Fitting a minibinder to a UBA domain-containing protein

How does a small helical protein cover a surface that is both oily and charged? This site, on a UBA domain-containing protein from Neognathae, sets aromatic rings and leucines beside glutamates, an arginine and exposed backbone. Burying the oily groups releases water, but burying the polar ones costs energy unless they find new partners.

Target sequence: MVMTAHRSPLGQVLHLDPGANPRFLSYLGACDRLLKQGYEEGQVEEAMEMFQYSEKKAAEFLHLLAQFNDMGFQQNEIKEVLLLCGNQRERALEELLR

Starting minibinder, 80 residues: SAERMLRLFKRFAEHEENEELKRVMLEMYEMARNAVKSGSEEDKQRVIEIFVEKYMEMKDKEIKSVIAELIQFAVMLFAQ

In silico complex, binder last:
Amino acid sequence: MVMTAHRSPLGQVLHLDPGANPRFLSYLGACDRLLKQGYEEGQVEEAMEMFQYSEKKAAEFLHLLAQFNDMGFQQNEIKEVLLLCGNQRERALEELLR
Amino acid sequence: SAERMLRLFKRFAEHEENEELKRVMLEMYEMARNAVKSGSEEDKQRVIEIFVEKYMEMKDKEIKSVIAELIQFAVMLFAQ
């Protein structure tokens, strides 16, 4: 048997606790979930940054961006309006229709 | 993918307002990136050892917690 008794650094990593509210790992998970829903990587990253890493608000923004884009509005206009209106669909639609 | 994971890491580090934490994260990013680029299992193992040393030496609890997250991230990254 050539196995040694000393622990590898990877074994030490498995016992580390990053805390109750991991900042980076939560961000990675949120991005992965949004990507799996089909959103574009750059838009996912932008949305997370725009909404202080809130997955819920980023998801709402991405959903509305896609819906308004399907209606024919330009993405840059949609982004500006959604930030102004705080992801409020009806308010945003009123603004886009002006 | 390893490229996307590294991009997210760099962007997260660049948005950090705490200058000490930002510096630590960017340093760890460069080491992780170089190990991925080399593809060497020895390099990857050495990076993890260095990250654990940084964790053990760090006194600031908030920075320590982020280092712990980055160690777990590096394990995931190197498994790609």

All structures and outcomes here come from computational prediction, and none has been checked by experiment. Each round alters the incumbent, the best design so far. Residues belong to the binder unless identified as the target's.

Gln72, on helix 4, hydrogen-bonds to the backbone of target Leu16 and touches target Pro18 and Leu25. What does Gln72→Ile do?

Result: It is expected to enhance affinity and is kept. Ile72 contacts only target Leu25, so a nonpolar group here may be worth more than the hydrogen bond.

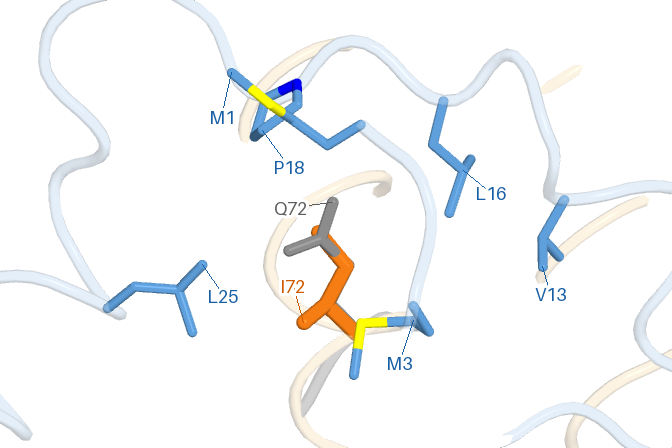
Gln72→Ile, with the old side chain gray, the new one orange, and target residues including Leu16, Pro18 and Leu25 blue. The close-ups each come from a single predicted structure, whose polar contacts are dashed; the text follows the consensus of the predictions, so the two can differ.

Glu16, in a loop, forms a salt bridge with target Arg23. How does Glu16→Asn fare?

Result: The variant underperforms in silico and is dropped. Asn16 makes no steady contact, probably because it is shorter and uncharged, and Ala68 loses touch with target Leu16.

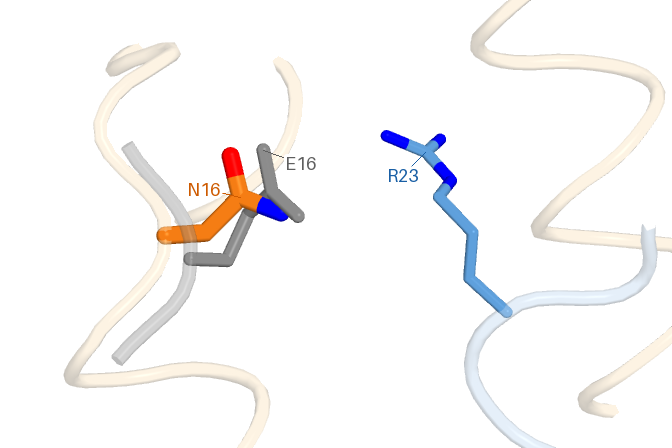
Glu16→Asn beside target Arg23.

Phe12, on helix 1, rests against target Arg23, Phe24 and Tyr27. What follows from Phe12→Asp?

Result: Predicted binding diminishes sharply, and Phe12 stays. No reliable complex emerges, plausibly because a small carboxylate cannot cover aromatic surface and is costly to bury.

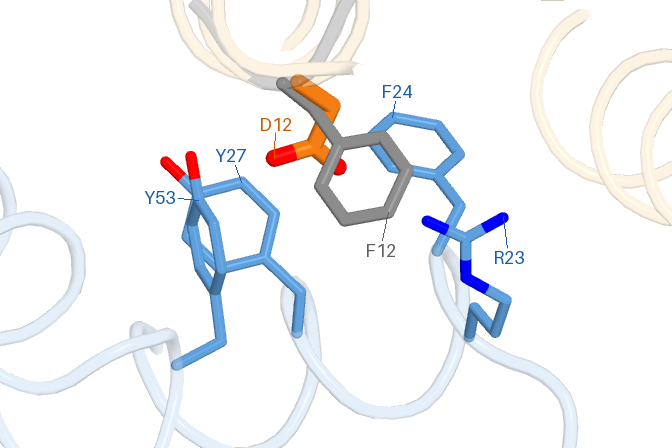
Phe12→Asp overlaid on the earlier pose, with target Arg23, Phe24, Tyr27 and Tyr53.

Ala68, on helix 4, touches target Leu16 and Pro18. What if Ala68→Gly removes its methyl group?

Result: Predicted affinity is about the same, and the incumbent stands. Gly68 only grazes target Leu16, suggesting that the methyl contributes little.

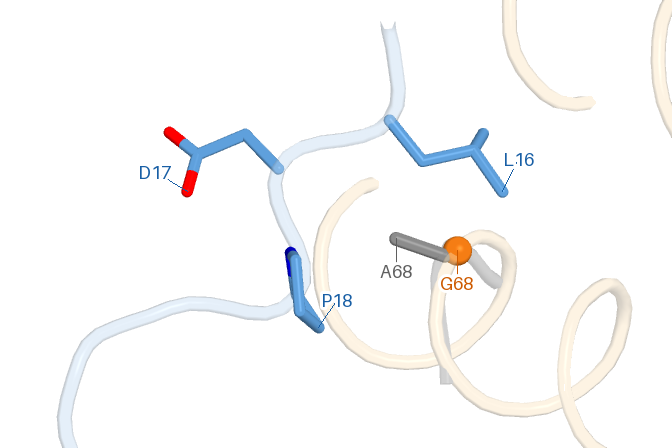
Ala68→Gly near target Leu16, Asp17 and Pro18.

Glu69, on helix 4, lies against target Pro18 and Pro22 through Leu25, hydrogen-bonding to the backbone of target Arg23, Phe24 and Leu25. Met56, on helix 3, has no steady target contact. What about Met56→Ser + Glu69→Val?

Result: The pair is expected to reduce affinity greatly and is discarded. The binder's placement becomes uncertain. Valine's side chain cannot accept hydrogen bonds, a likely cause, though Ser56 may contribute.

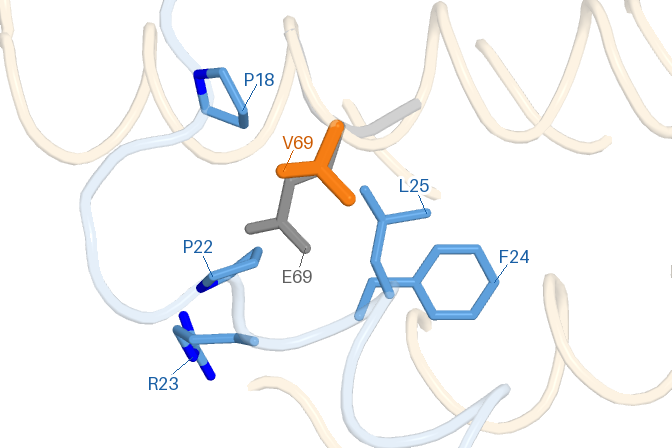
Glu69→Val overlaid on the earlier pose, with target Pro18 and Pro22 through Leu25.

Ile48, on helix 3, touches target Leu10, while Glu69 holds that same target backbone. How does Ile48→Leu + Glu69→Ala compare?

Result: It badly underperforms in silico, yields no dependable pose and is set aside. Losing the glutamate is again the natural suspect, although neither round isolates it.

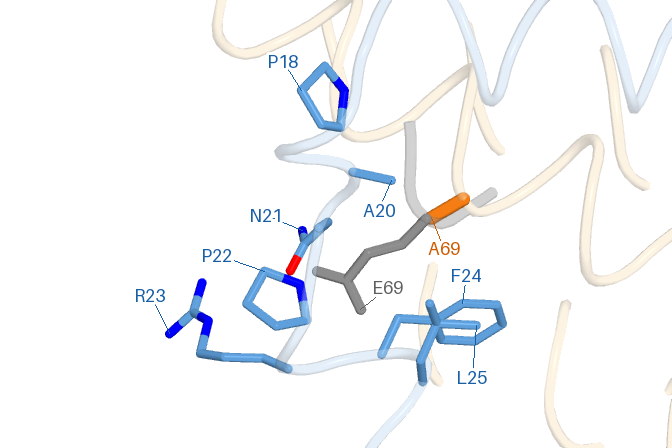
Glu69→Ala with target Pro18 and Ala20 through Leu25.

On helix 4, Ser65 hydrogen-bonds to the backbone of target Pro18, and Ile71 meets target Val13 and Leu16. What comes of Ser65→Arg + Ile71→Trp?

Result: A large loss of binding is predicted, so neither is kept. With no trustworthy arrangement to inspect, crowding by one or both larger side chains is only an inference.

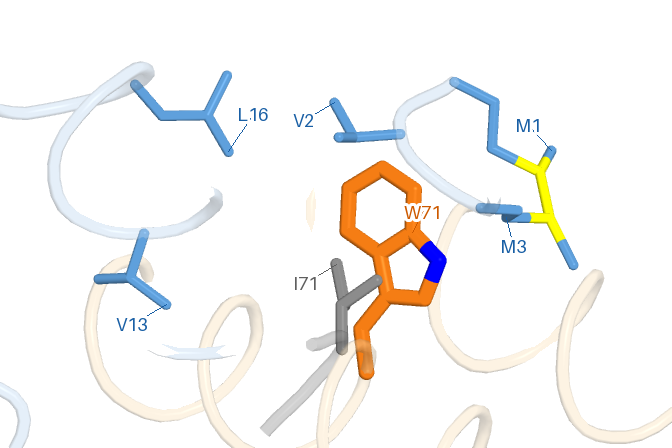
Ile71→Trp among target residues including Met3, Val13 and Leu16.

Leu8, on helix 1, contacts target Tyr27, Leu28 and Glu45. Where does Leu8→Phe lead?

Result: The two designs are about level in silico, and Leu8 remains. The ring additionally reaches target Cys31, Leu35 and Glu41; the contacts do not explain why this brings no gain.

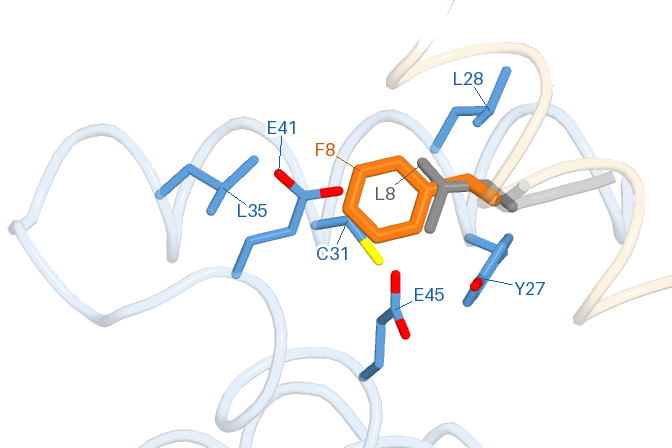
Leu8→Phe with target Tyr27, Leu28, Cys31, Leu35, Glu41 and Glu45.

His15, on helix 1, leans on target Glu49, and Val66, on helix 4, just brushes target Arg23. What does His15→Asn + Val66→Ile bring?

Result: The pair is predicted to boost binding, and both join the incumbent. Asn15 hydrogen-bonds to target Glu49, while Ile66 settles against target Arg23. Either contact could account for the gain.

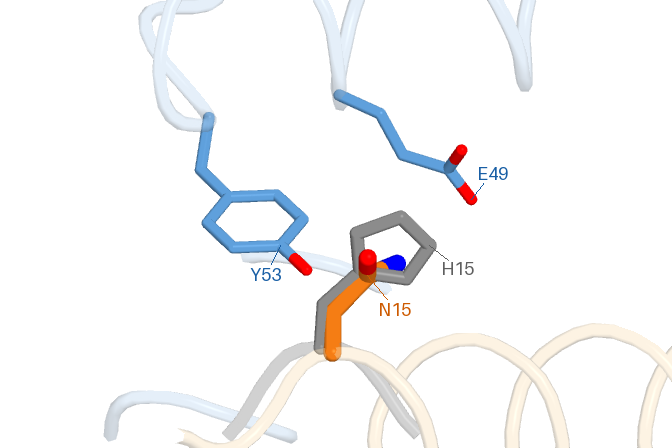
His15→Asn near target Glu49 and Tyr53.

Ile72 now touches target Pro18 and Leu25. In this setting, what does Ile72→Gln do?

Result: The reversal is expected to reduce affinity, so Ile72 stays. Gln72 meets only target Leu25, and Ala68 parts from target Leu16. Again, this position seems to prefer a hydrocarbon.

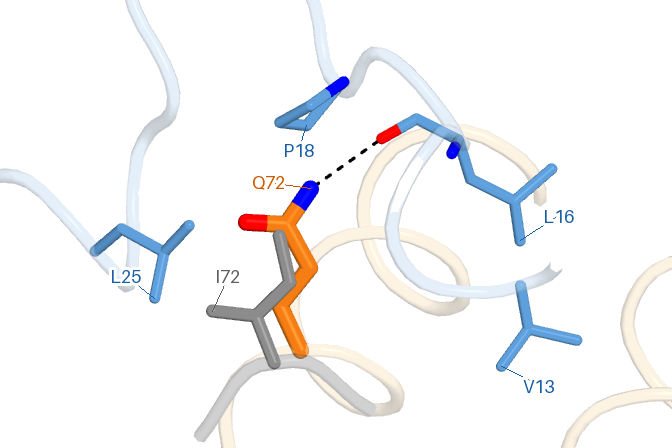
Ile72→Gln with target Val13, Leu16, Pro18 and Leu25.

On helix 1, Arg7 forms salt bridges with target Glu41 and Glu45, and Phe12 now contacts target Arg23, Phe24, Tyr27 and Tyr53. What happens with Arg7→Ala + Phe12→Ile?

Result: Computed binding falls steeply, and the incumbent holds. No credible complex is found. Lost charge pairing, the lost ring or both could be responsible.

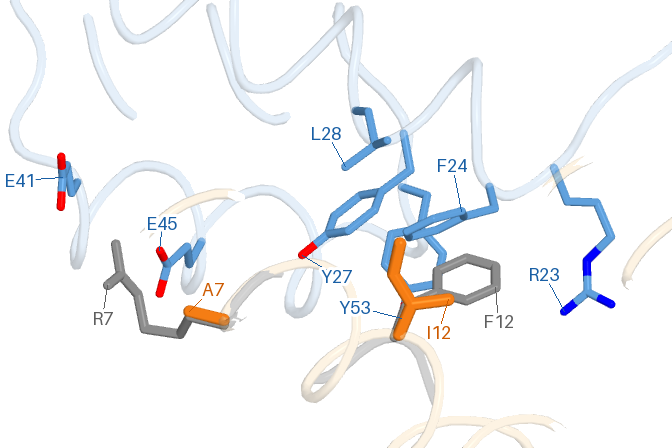
Arg7→Ala + Phe12→Ile overlaid on the earlier pose, with target residues including Phe24, Tyr27, Glu41 and Glu45.

And Phe12→Ile alone, facing those same target residues with Arg7 intact?

Result: It too underperforms heavily in silico, lacks a reliable pose and is dropped. This substitution suffices for the loss, leaving the role of Arg7 unresolved. A branched chain apparently cannot replace a flat ring here.

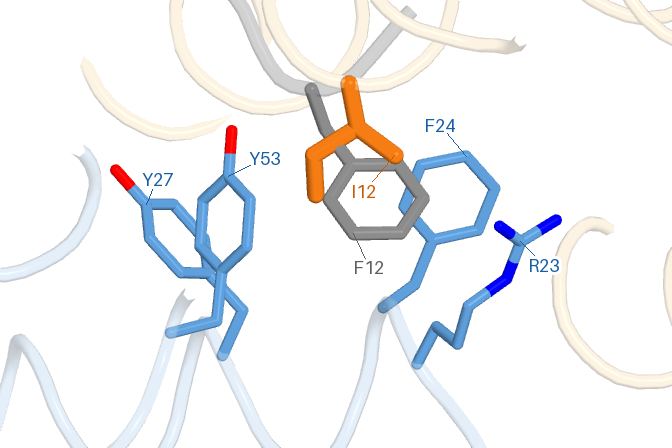
Phe12→Ile with target Arg23, Phe24, Tyr27 and Tyr53.

Ile66 sits against target Arg23. What is the effect of Ile66→Met?

Result: Methionine outperforms isoleucine in silico and is carried forward. It touches both Arg23 and Phe24 of the target, probably because its flexible chain reaches farther. The gain comes despite Ser65 losing its hydrogen bond to target Pro18.

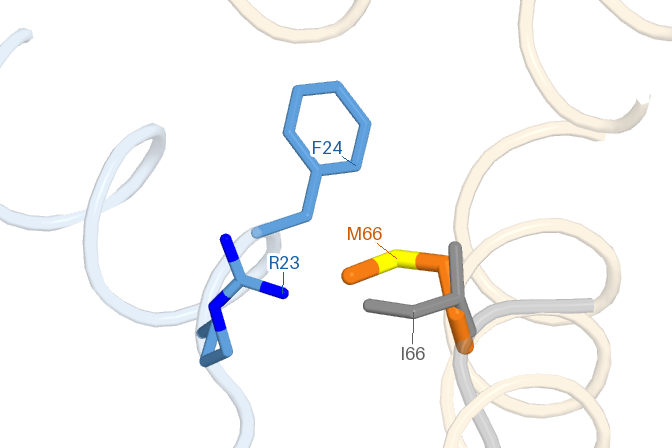
Ile66→Met beside target Arg23 and Phe24.

Glu62, on helix 4, forms a salt bridge with target Arg23, and Met66 covers target Arg23 and Phe24. How does Glu62→Tyr + Met66→Val turn out?

Result: It is predicted to diminish binding greatly and is rejected. Tyr62 hydrogen-bonds to target Arg23, Val66 has no lasting contact, and Glu69 loses its packing against that arginine. Lost charge pairing and shorter reach may both matter.

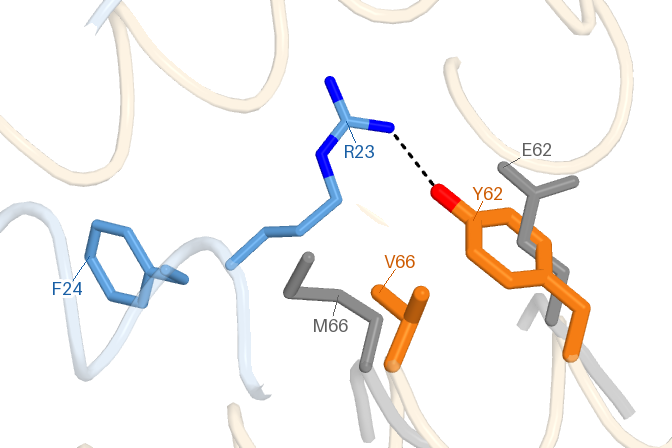
Glu62→Tyr + Met66→Val beside target Arg23 and Phe24.

In the incumbent, Asn15 only skims target Glu49 and Tyr53. What about Asn15→Tyr?

Result: Expected affinity is reduced, and Asn15 remains. Tyr15 rests on target Glu49, but packing is lost between Leu8 and target Cys31, and between Arg11 and target Glu45. Perhaps the bulky ring nudges helix 1.

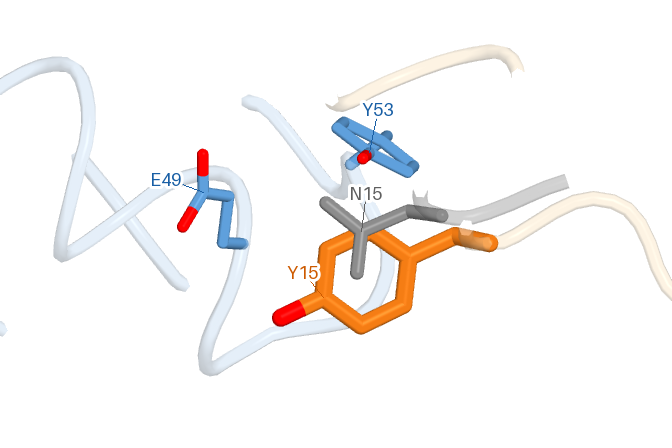
Asn15→Tyr near target Glu49 and Tyr53.

Phe12 still lies among target Arg23, Phe24, Tyr27 and Tyr53. How does Phe12→Trp compare?

Result: It underperforms in silico and is not kept. Trp12 retains those neighbors, but the binder shifts, presumably to fit the larger ring. Arg11 gains packing with target Glu49, while Glu16 and Met66 lose their salt bridge and packing, respectively, with target Arg23. Tyr55 also loses a hydrogen bond to the backbone of target Asp17.

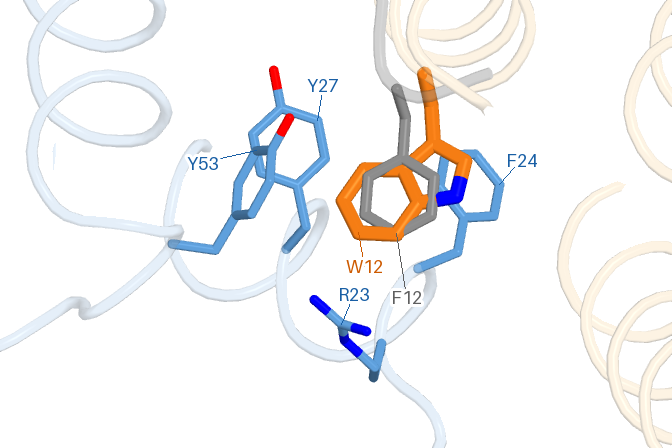
Phe12→Trp with target Arg23, Phe24, Tyr27 and Tyr53.

With Phe12 on that aromatic patch and Glu69 bonded to the target backbone, what does Phe12→Arg + Glu69→Ile produce?

Result: Predicted affinity drops far below that of the incumbent, which stays. The binder adopts a different pose, with Arg12 touching target Leu84 and hydrogen-bonding to its backbone, and Ile69 against target Leu83. Together, the substitutions probably remove what anchors the original placement.

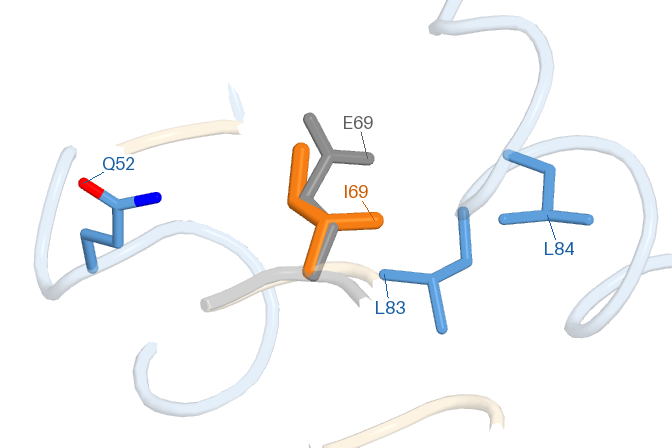
Glu69→Ile with the earlier binder overlaid on the new pose, near target Gln52, Leu83 and Leu84.

Phe12 has the same target neighbors, whereas Phe78, on helix 4, has no steady ones. What follows from Phe12→Tyr + Phe78→Arg?

Result: The pair is expected to enhance affinity, and both are kept. Tyr12 preserves the ring's contacts, and Arg78 makes no steady one. Arg11 gains packing with target Glu49, while Arg7 loses its salt bridge to target Glu45 and Leu8 leaves target Tyr27. These changes do not clearly explain the gain, and neither substitution can take sole credit.

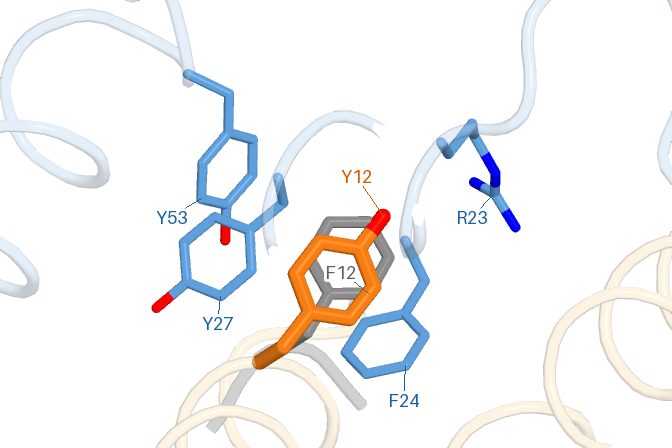
Phe12→Tyr with target Arg23, Phe24, Tyr27 and Tyr53.

The best design overall carries Phe12→Tyr + His15→Asn + Val66→Met + Gln72→Ile + Phe78→Arg. It far outperforms the start in silico, and its interface is predicted with confidence.

Final sequence: SAERMLRLFKRYAENEENEELKRVMLEMYEMARNAVKSGSEEDKQRVIEIFVEKYMEMKDKEIKSMIAELIIFAVMLRAQ

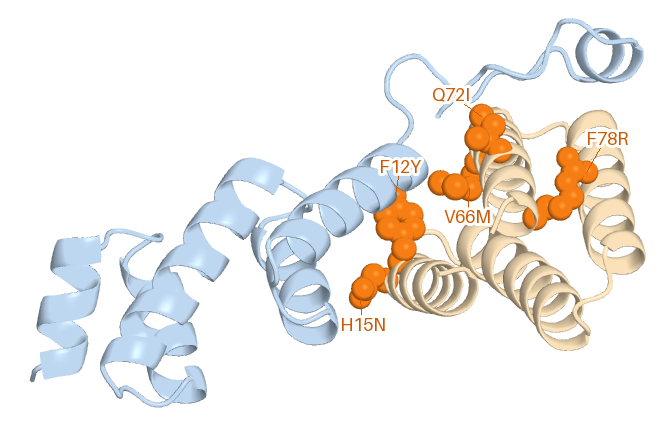
The whole final complex, target pale blue and binder pale orange, with side chains that differ from the start as orange spheres.

So what does this target want? The predictions favor an interface carried by helices 1 and 4. Position 12 calls for a single aromatic ring, Phe or Tyr, against target Arg23, Phe24, Tyr27 and Tyr53. Position 69 appears to need glutamate to accept backbone hydrogen bonds at the start of a target helix, though it is never changed alone. Nonpolar Met66 and Ile72 are favored beside target Phe24 and Leu25, with Leu8, Phe9, Leu70 and Phe73 filling out the oily center.

Around that center, the predictions favor complementary polar groups: Glu16 and Glu62 for target Arg23; Arg4, Arg7 and Arg11 for target Glu41, Glu45 and Glu49; and compact Asn over Tyr at position 15. They argue against a charged, aliphatic or oversized residue at 12, a nonpolar one at 69, removing the acids around target Arg23, and enlarging 65 and 71 together.